# An antibody Fv against a Marinilactibacillus heavy-metal-associated domain

A glutamate on one of the target's helices lies where the antibody's heavy and light chains meet, within reach of both. The target is a heavy-metal-associated domain-containing protein from Marinilactibacillus. Every structure here is computed, and every reported effect comes from scoring a predicted interface rather than from measurement.

Target sequence: MKQQLTIKGMKCEGCVNNVQQNLASISTVEKVSVDLDNQTADVDSLTGITEEEAQEALAATAYQVTAIQ

Starting Fv: VH: QVQLVQSGAEVKKPGASVKVSCRASGYRISERAISWVRQAPGQGLEWMGWISHVLGKTDYSQKLQGRVTMTTDTSTNTVYMELRTLQSDDTAVYYCARAYVLKNGDNLLLYLEVWGQGTTVTVSS VL: DVVMTQSPLSLPVTLGQPASISCRSSQSLLSSNGVNQLNWFQQGPGQSPRRLIYKASQRASGVPDRFSGSGSGTDFTLKISRVEAEDVGVYYCMQNLQQPLTFGGGTKVEIK

Predicted structure:
Amino acid sequence: MKQQLTIKGMKCEGCVNNVQQNLASISTVEKVSVDLDNQTADVDSLTGITEEEAQEALAATAYQVTAIQ
Amino acid sequence: QVQLVQSGAEVKKPGASVKVSCRASGYRISERAISWVRQAPGQGLEWMGWISHVLGKTDYSQKLQGRVTMTTDTSTNTVYMELRTLQSDDTAVYYCARAYVLKNGDNLLLYLEVWGQGTTVTVSS
Amino acid sequence: DVVMTQSPLSLPVTLGQPASISCRSSQSLLSSNGVNQLNWFQQGPGQSPRRLIYKASQRASGVPDRFSGSGSGTDFTLKISRVEAEDVGVYYCMQNLQQPLTFGGGTKVEIK
């Protein structure tokens, strides 16, 4: 299932890698592609993810999920 | 909203088996894992194991290995925990809890979030 | 197995006053990514547990901000800034760094 997340707080290339690693840690997530310019992450998962699940994976970071579509 | 509703109280004799059900609403059991935790009278919480339909994974605590089986029925959106060869020290309240799972290297990290109401199992002769 | 030790075992508190609960683990709960895998639960009288804190300091959804978690490695603290009547019950810490998941022995909070 393919979803796009809007993520607030990504400012540099290091942010891209950090977001990618944390979202990819969700056990049902198969692929993550982060776009710094658009402040988005594209997520491919087995069953879809929820906004809460994504935010908890990014907890303790400076990044906040603001939308998921 | 997410709810886990468990089957009713059971009274068993030593040597018998018990099968406790955990019916989910507000989500599909294929989307998240279920962990089981028990609490003996006046005691703390003891983790029993977990099952994930989507990940195809089941792990049991070593203490219960060989006596416990966890299964899913996606048609009824229900998870089952069966404990065999019951002894008096298996008397406890049994909880199911929804878990989401993060990867950490080769390990899986379980976060217990929504809990069922509990099922009292009494083992007495 | 990771052994989790809570103190105190019983904590009588006055309404509106702060409360503090300690949890210690037999080994570090820092994951390789630097995240403390320590959780707090509250179990009210006759109720099932509910999650308060995950990743040592992150409040679960719907948990009032009077609850806060802190600590790192092997020493962790749950604080209630102003105890309310609904805060009575038994509090458990739990590590989820490795299986089996293990809980502290519990701290009973009651109004004196």

Numbering is sequential along each chain. The glutamate is target E56, which forms an acidic patch with E52 and E53. In the starting model, light R51 makes a salt bridge with E56 and heavy R32 makes one with E53. CDR-H3 runs along target A24 to S27, while CDR-L2 reaches target A59 and A60.

## CDR-H3 and the residues flanking it

Under heavy Y100L, predicted binding to the target is better. The tyrosine hydrogen-bonds to target E56 and packs against it. Leucine gives up that bond but rests on both E53 and E56, suggesting that a fit against the glutamates' carbon stems matters more here than a polar contact. This variant becomes the running best.

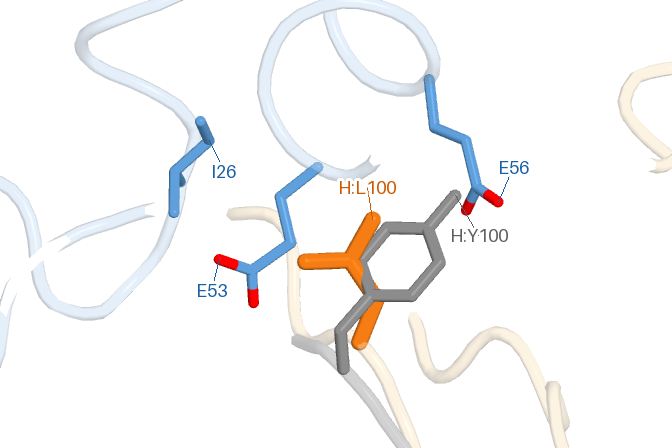
Heavy Y100L beside target I26, E53 and E56, with the old side chain gray, the new one orange and the target's residues blue. In every panel, a dashed line is a polar contact in that particular model; a bond that most other predictions lack is treated as absent in the text.

With heavy L100T + light Y54T applied, predicted binding is greatly reduced. Heavy T100 keeps target E56 but misses E53, and light T54 only grazes E56, where the ring lay against both E56 and A59. Heavy Y111 gains contact with E56, and heavy E113 no longer crowds its charge. Both mutations shrink a packing side chain, so either could be responsible.

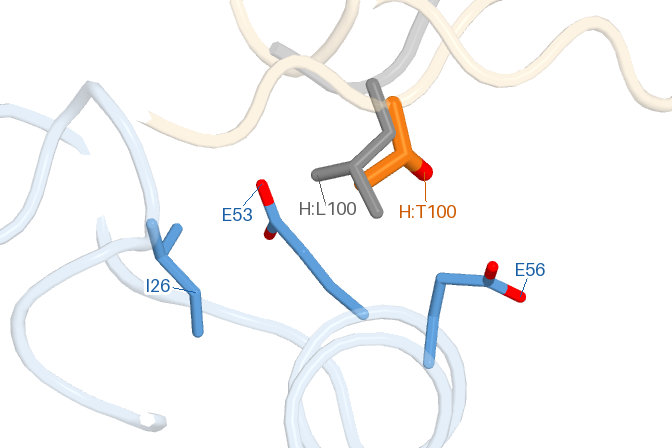
Heavy L100T with target I26, E53 and E56.

In the model, heavy V101F + L102F appears to compromise binding severely. Position 101 keeps its main-chain pairing with target S27 but loses its other hydrogen bond and its packing there, and heavy L55 also leaves S27. F102 adds target E56 to the leucine's contacts with S25, I26 and A57. The rings may together be too bulky for this snug stretch.

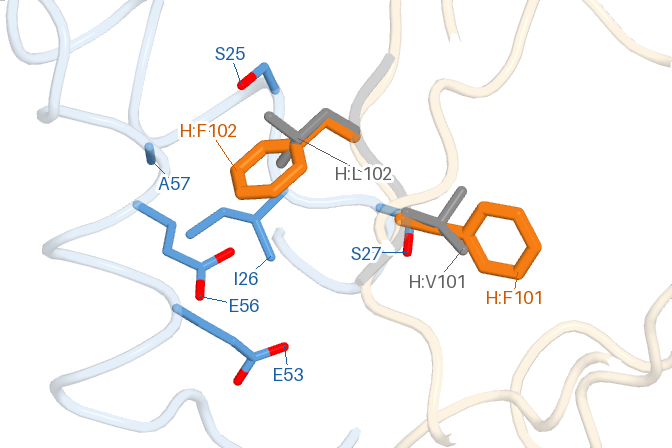
Heavy V101F and L102F with target S25, I26, S27, E53, E56 and A57.

Under heavy L55P + L100P, predicted binding is far worse. The model cannot place the antibody reliably, so the new contacts are unknown. The leucines pack on target S27 and on E53 and E56, respectively. Proline restricts the backbone and lacks an amide hydrogen, so either loop might be distorted.

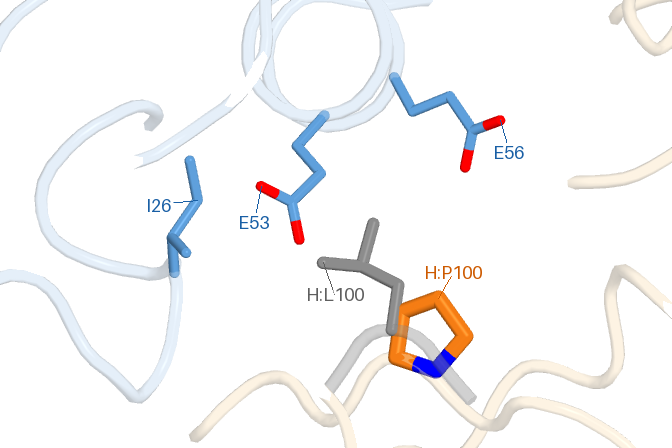
Heavy L100P near target I26, E53 and E56, with the variant overlaid on the earlier design's pose.

## Around CDR-L2

With light Q58L applied, computed binding is sharply reduced. Glutamine lies against target A59 and A60, whereas leucine reaches only A59, and neighboring light K55 loses its hydrogen bond to the A57 backbone. Although alanines might seem to invite a hydrophobic partner, the unbranched, polar side chain apparently fits this edge better.

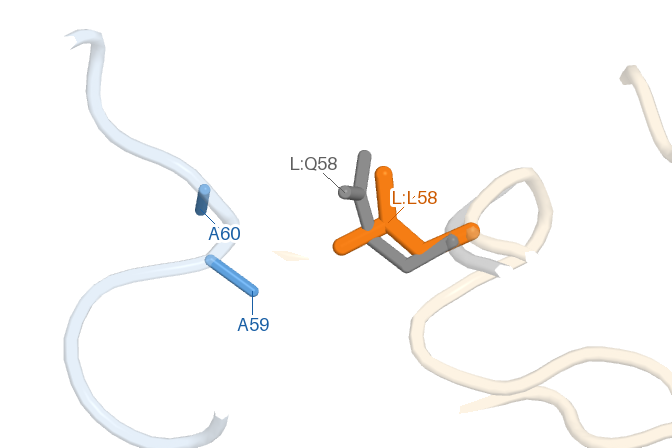
Light Q58L with target A59 and A60.

Heavy L100Y + light S61T appears to compromise predicted binding. Tyrosine recovers its hydrogen bond to target E56 and gives up the packing on E53, while light 61 only brushes target E52 as either residue. The result agrees with the earlier preference for leucine, though a contribution from S61T cannot be excluded.

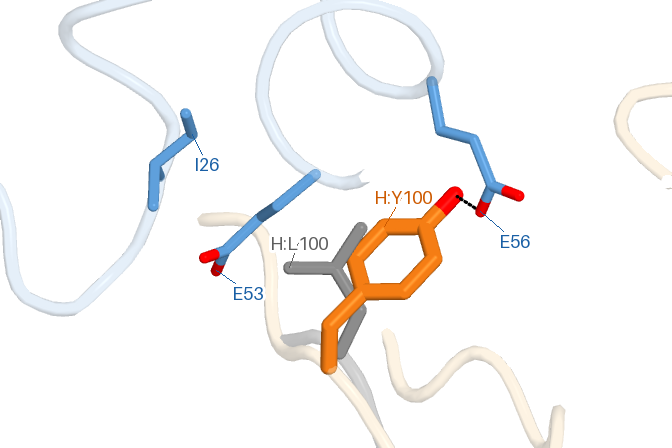
Heavy L100Y with target I26, E53 and E56.

Under light K55Q, modelled binding is worse. Lysine donates hydrogen bonds to the backbone of target E56 and A57 and packs on A59. Glutamine makes only glancing contact, and light Q58 slips off A60. Carbonyls near the end of a helix welcome a positive charge, which probably explains why a shorter, neutral donor falls short.

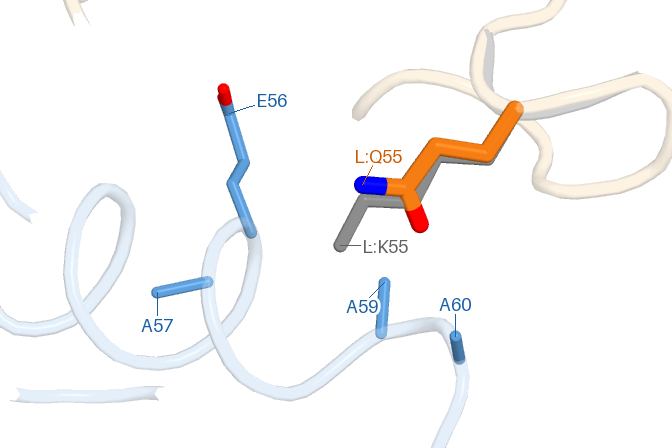
Light K55Q with target E56, A57, A59 and A60.

With heavy L102G + light Q58D applied, binding is expected to be much reduced. No dependable arrangement of the complex emerges. Glycine removes the side chain that covers target S25, I26 and A57, and aspartate puts a short, charged group where glutamine meets A59 and A60. Their effects cannot be separated in this variant.

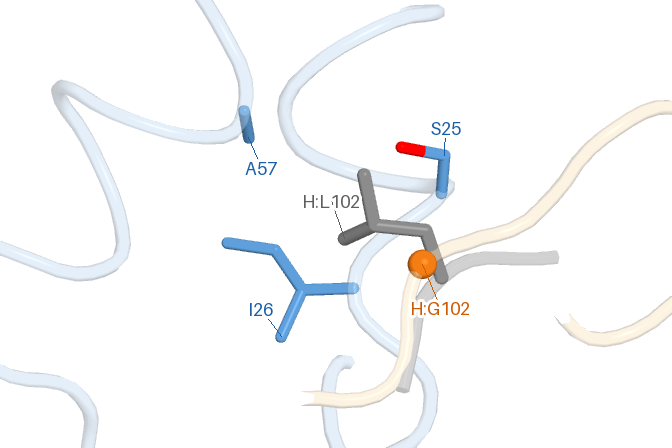
Heavy L102G near target S25, I26 and A57, with the variant overlaid on the earlier design's pose.

## CDR-L3

Light Q99R appears to boost binding in the prediction. Neither residue holds a steady contact with the target. The differences lie in the heavy chain, where the E31 backbone and R32 gain hydrogen bonds to target T47, and E113 comes close to the like-charged E53. An indirect shift or added positive charge may help, but the contacts do not establish how. The variant becomes the running best.

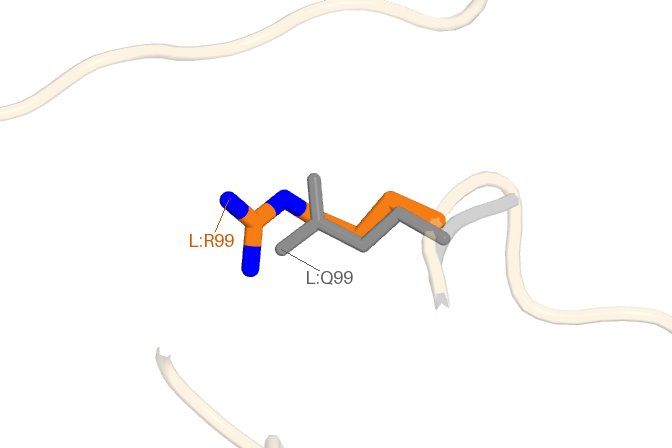
Light Q99R, with no target residue close enough to be drawn.

## The base and length of CDR-H3

Under heavy L100P, now on its own, predicted binding is far worse. The packing on target E53 and E56 disappears, with no lasting contact in its place. Heavy E31 loses its bond to T47, and heavy K103 gains one to the target V29 backbone. These changes suggest that proline unsettles the seating of the loop as well as removing a contact.

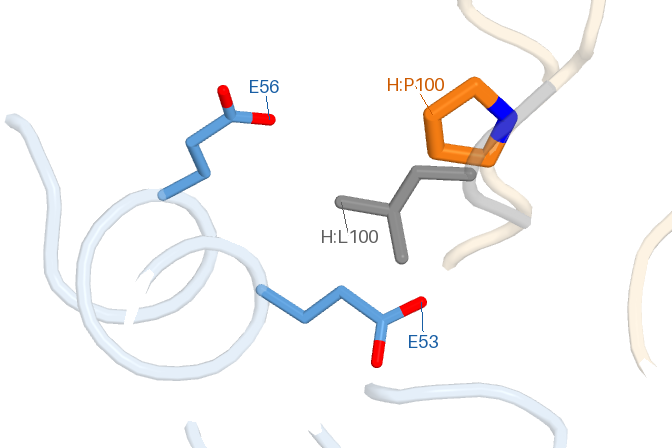
Heavy L100P with target E53 and E56.

With heavy R98P + light Y54K applied, modelled binding is heavily reduced. The antibody's position on the target becomes uncertain. Heavy R98 has only marginal contact with target E53, but proline could disturb the base of CDR-H3. Lysine, though opposite in charge to target E56, lacks the flat ring that covers E56 and A59. Either change could account for the loss.

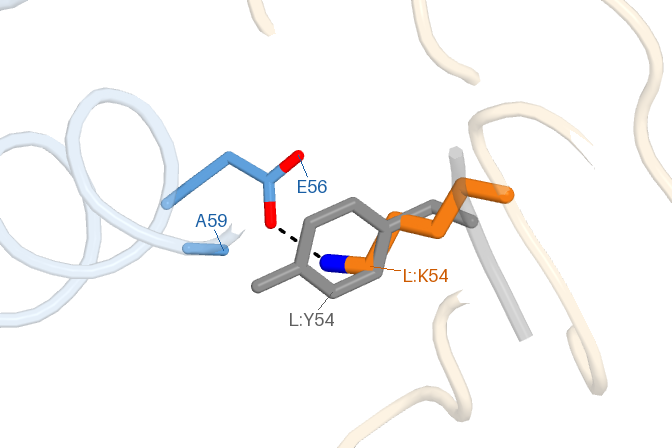
Light Y54K with target E56 and A59.

Heavy K103A is predicted to compromise binding severely. Alanine preserves the main-chain hydrogen bond with target S25, but loses the lysine's bond to the A24 backbone and its packing on S25 and S27. Backbone pairing alone seems insufficient here.

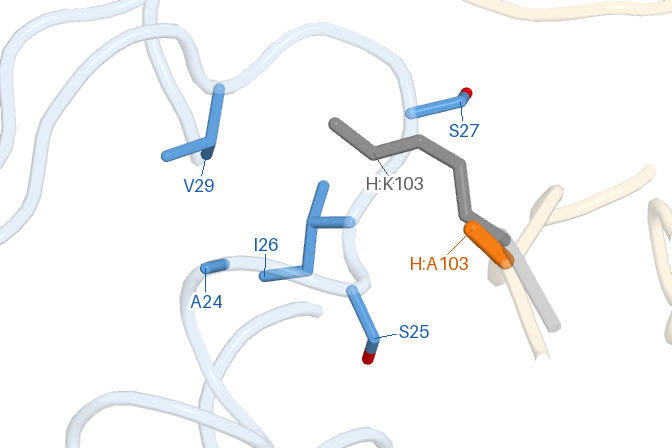
Heavy K103A with target A24, S25, I26, S27 and V29.

Under heavy K103M, computed binding is also far worse. The model settles on no trustworthy placement. Methionine offers much of lysine's length but cannot donate a side-chain hydrogen bond to target A24. Together with the alanine variant, this points to the charged amine as the likely requirement.

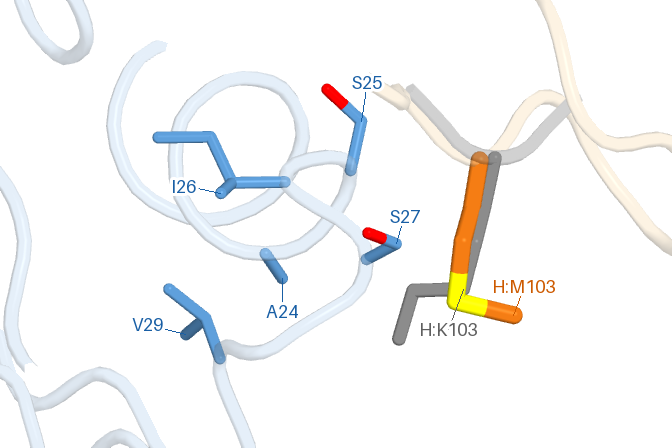
Heavy K103M near target A24, S25, I26, S27 and V29, with the variant overlaid on the earlier design's pose.

With heavy N107R applied, predicted binding is roughly maintained. Neither side chain engages the target consistently, so extra positive charge does not seem to help wherever it is placed. The running best keeps N107.

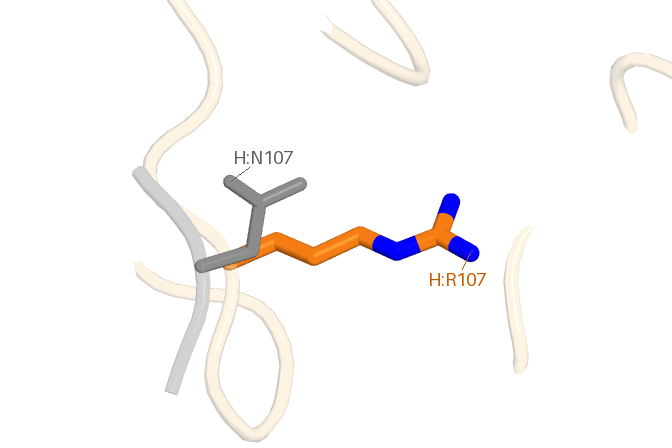
Heavy N107R, with no target residue close enough to be drawn.

## CDR-H1 and CDR-H3

Heavy E31D + E113M appears to boost computed binding. D31 keeps the same backbone hydrogen bond and packing with target T47. E113 sits close to the negative charges of target E53 and E56, whereas methionine is neutral and packs on E52 and E56, as heavy L100 lets go of E56. Relief of repulsion is a plausible explanation, although neither mutation is tested alone. Both enter the running best.

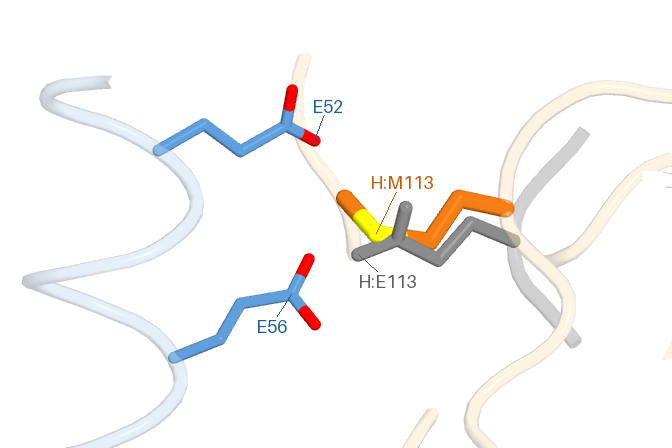
Heavy E113M with target E52 and E56.

Under heavy L102G, predicted binding is far worse. Leucine's packing on target S25, I26 and A57 dwindles to faint contact with S25 and S27. Heavy K103 switches its hydrogen bond from target A24 to V29, and heavy M113 leaves E56. The leucine probably both covers this patch and holds its neighbors in place.

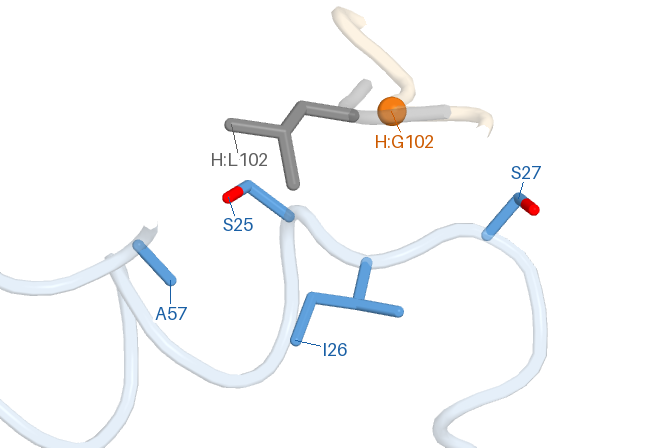
Heavy L102G with target S25, I26, S27 and A57.

## What the target wants from a binder

The best design overall carries heavy E31D + Y100L + E113M and light Q99R. Its predicted binding is far better than that of the starting Fv, and its interface is modelled with confidence.

Final Fv: VH: QVQLVQSGAEVKKPGASVKVSCRASGYRISDRAISWVRQAPGQGLEWMGWISHVLGKTDYSQKLQGRVTMTTDTSTNTVYMELRTLQSDDTAVYYCARALVLKNGDNLLLYLMVWGQGTTVTVSS VL: DVVMTQSPLSLPVTLGQPASISCRSSQSLLSSNGVNQLNWFQQGPGQSPRRLIYKASQRASGVPDRFSGSGSGTDFTLKISRVEAEDVGVYYCMQNLQRPLTFGGGTKVEIK

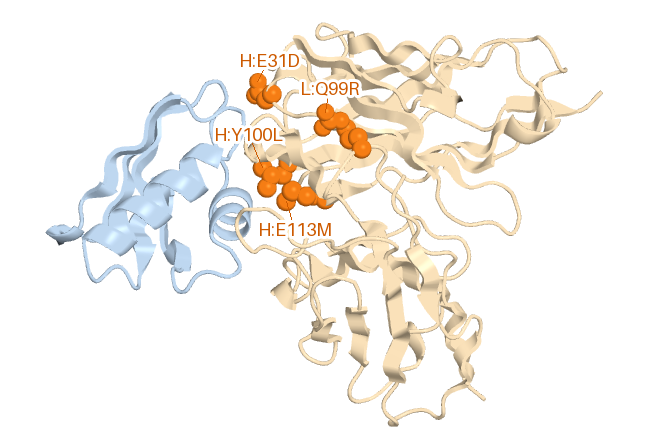
The whole final complex, with the target pale blue, the binder pale orange and the side chains that differ from the start as orange spheres.

Along target A24 to S27, the predictions favor main-chain pairing through heavy V101 and K103, a leucine at heavy 102 to cover I26 and A57, and a lysine amine at heavy 103 to reach the A24 backbone. Heavy V54 and L55 add nonpolar packing nearby, while heavy D31 and R32 hold target T47.

At the acidic patch, they favor arginines for the charges and aliphatic side chains for the carbon stems. Heavy R32 and R98 pair with target E53 and light R51 with E56, while heavy L100 and M113 supply the packing. Toward target A59, they favor lysine at light 55 and glutamine at light 58. The ring of light Y54 also seems worth keeping, though it is only ever changed alongside another residue. Light R99 is favored without a direct contact.

The predictions argue against proline at heavy 100, glycine at heavy 102, paired aromatic rings at heavy 101 and 102, and neutral replacements for heavy K103 or light K55. More tentatively, they argue against an acidic side chain at heavy 113, facing the target's glutamates.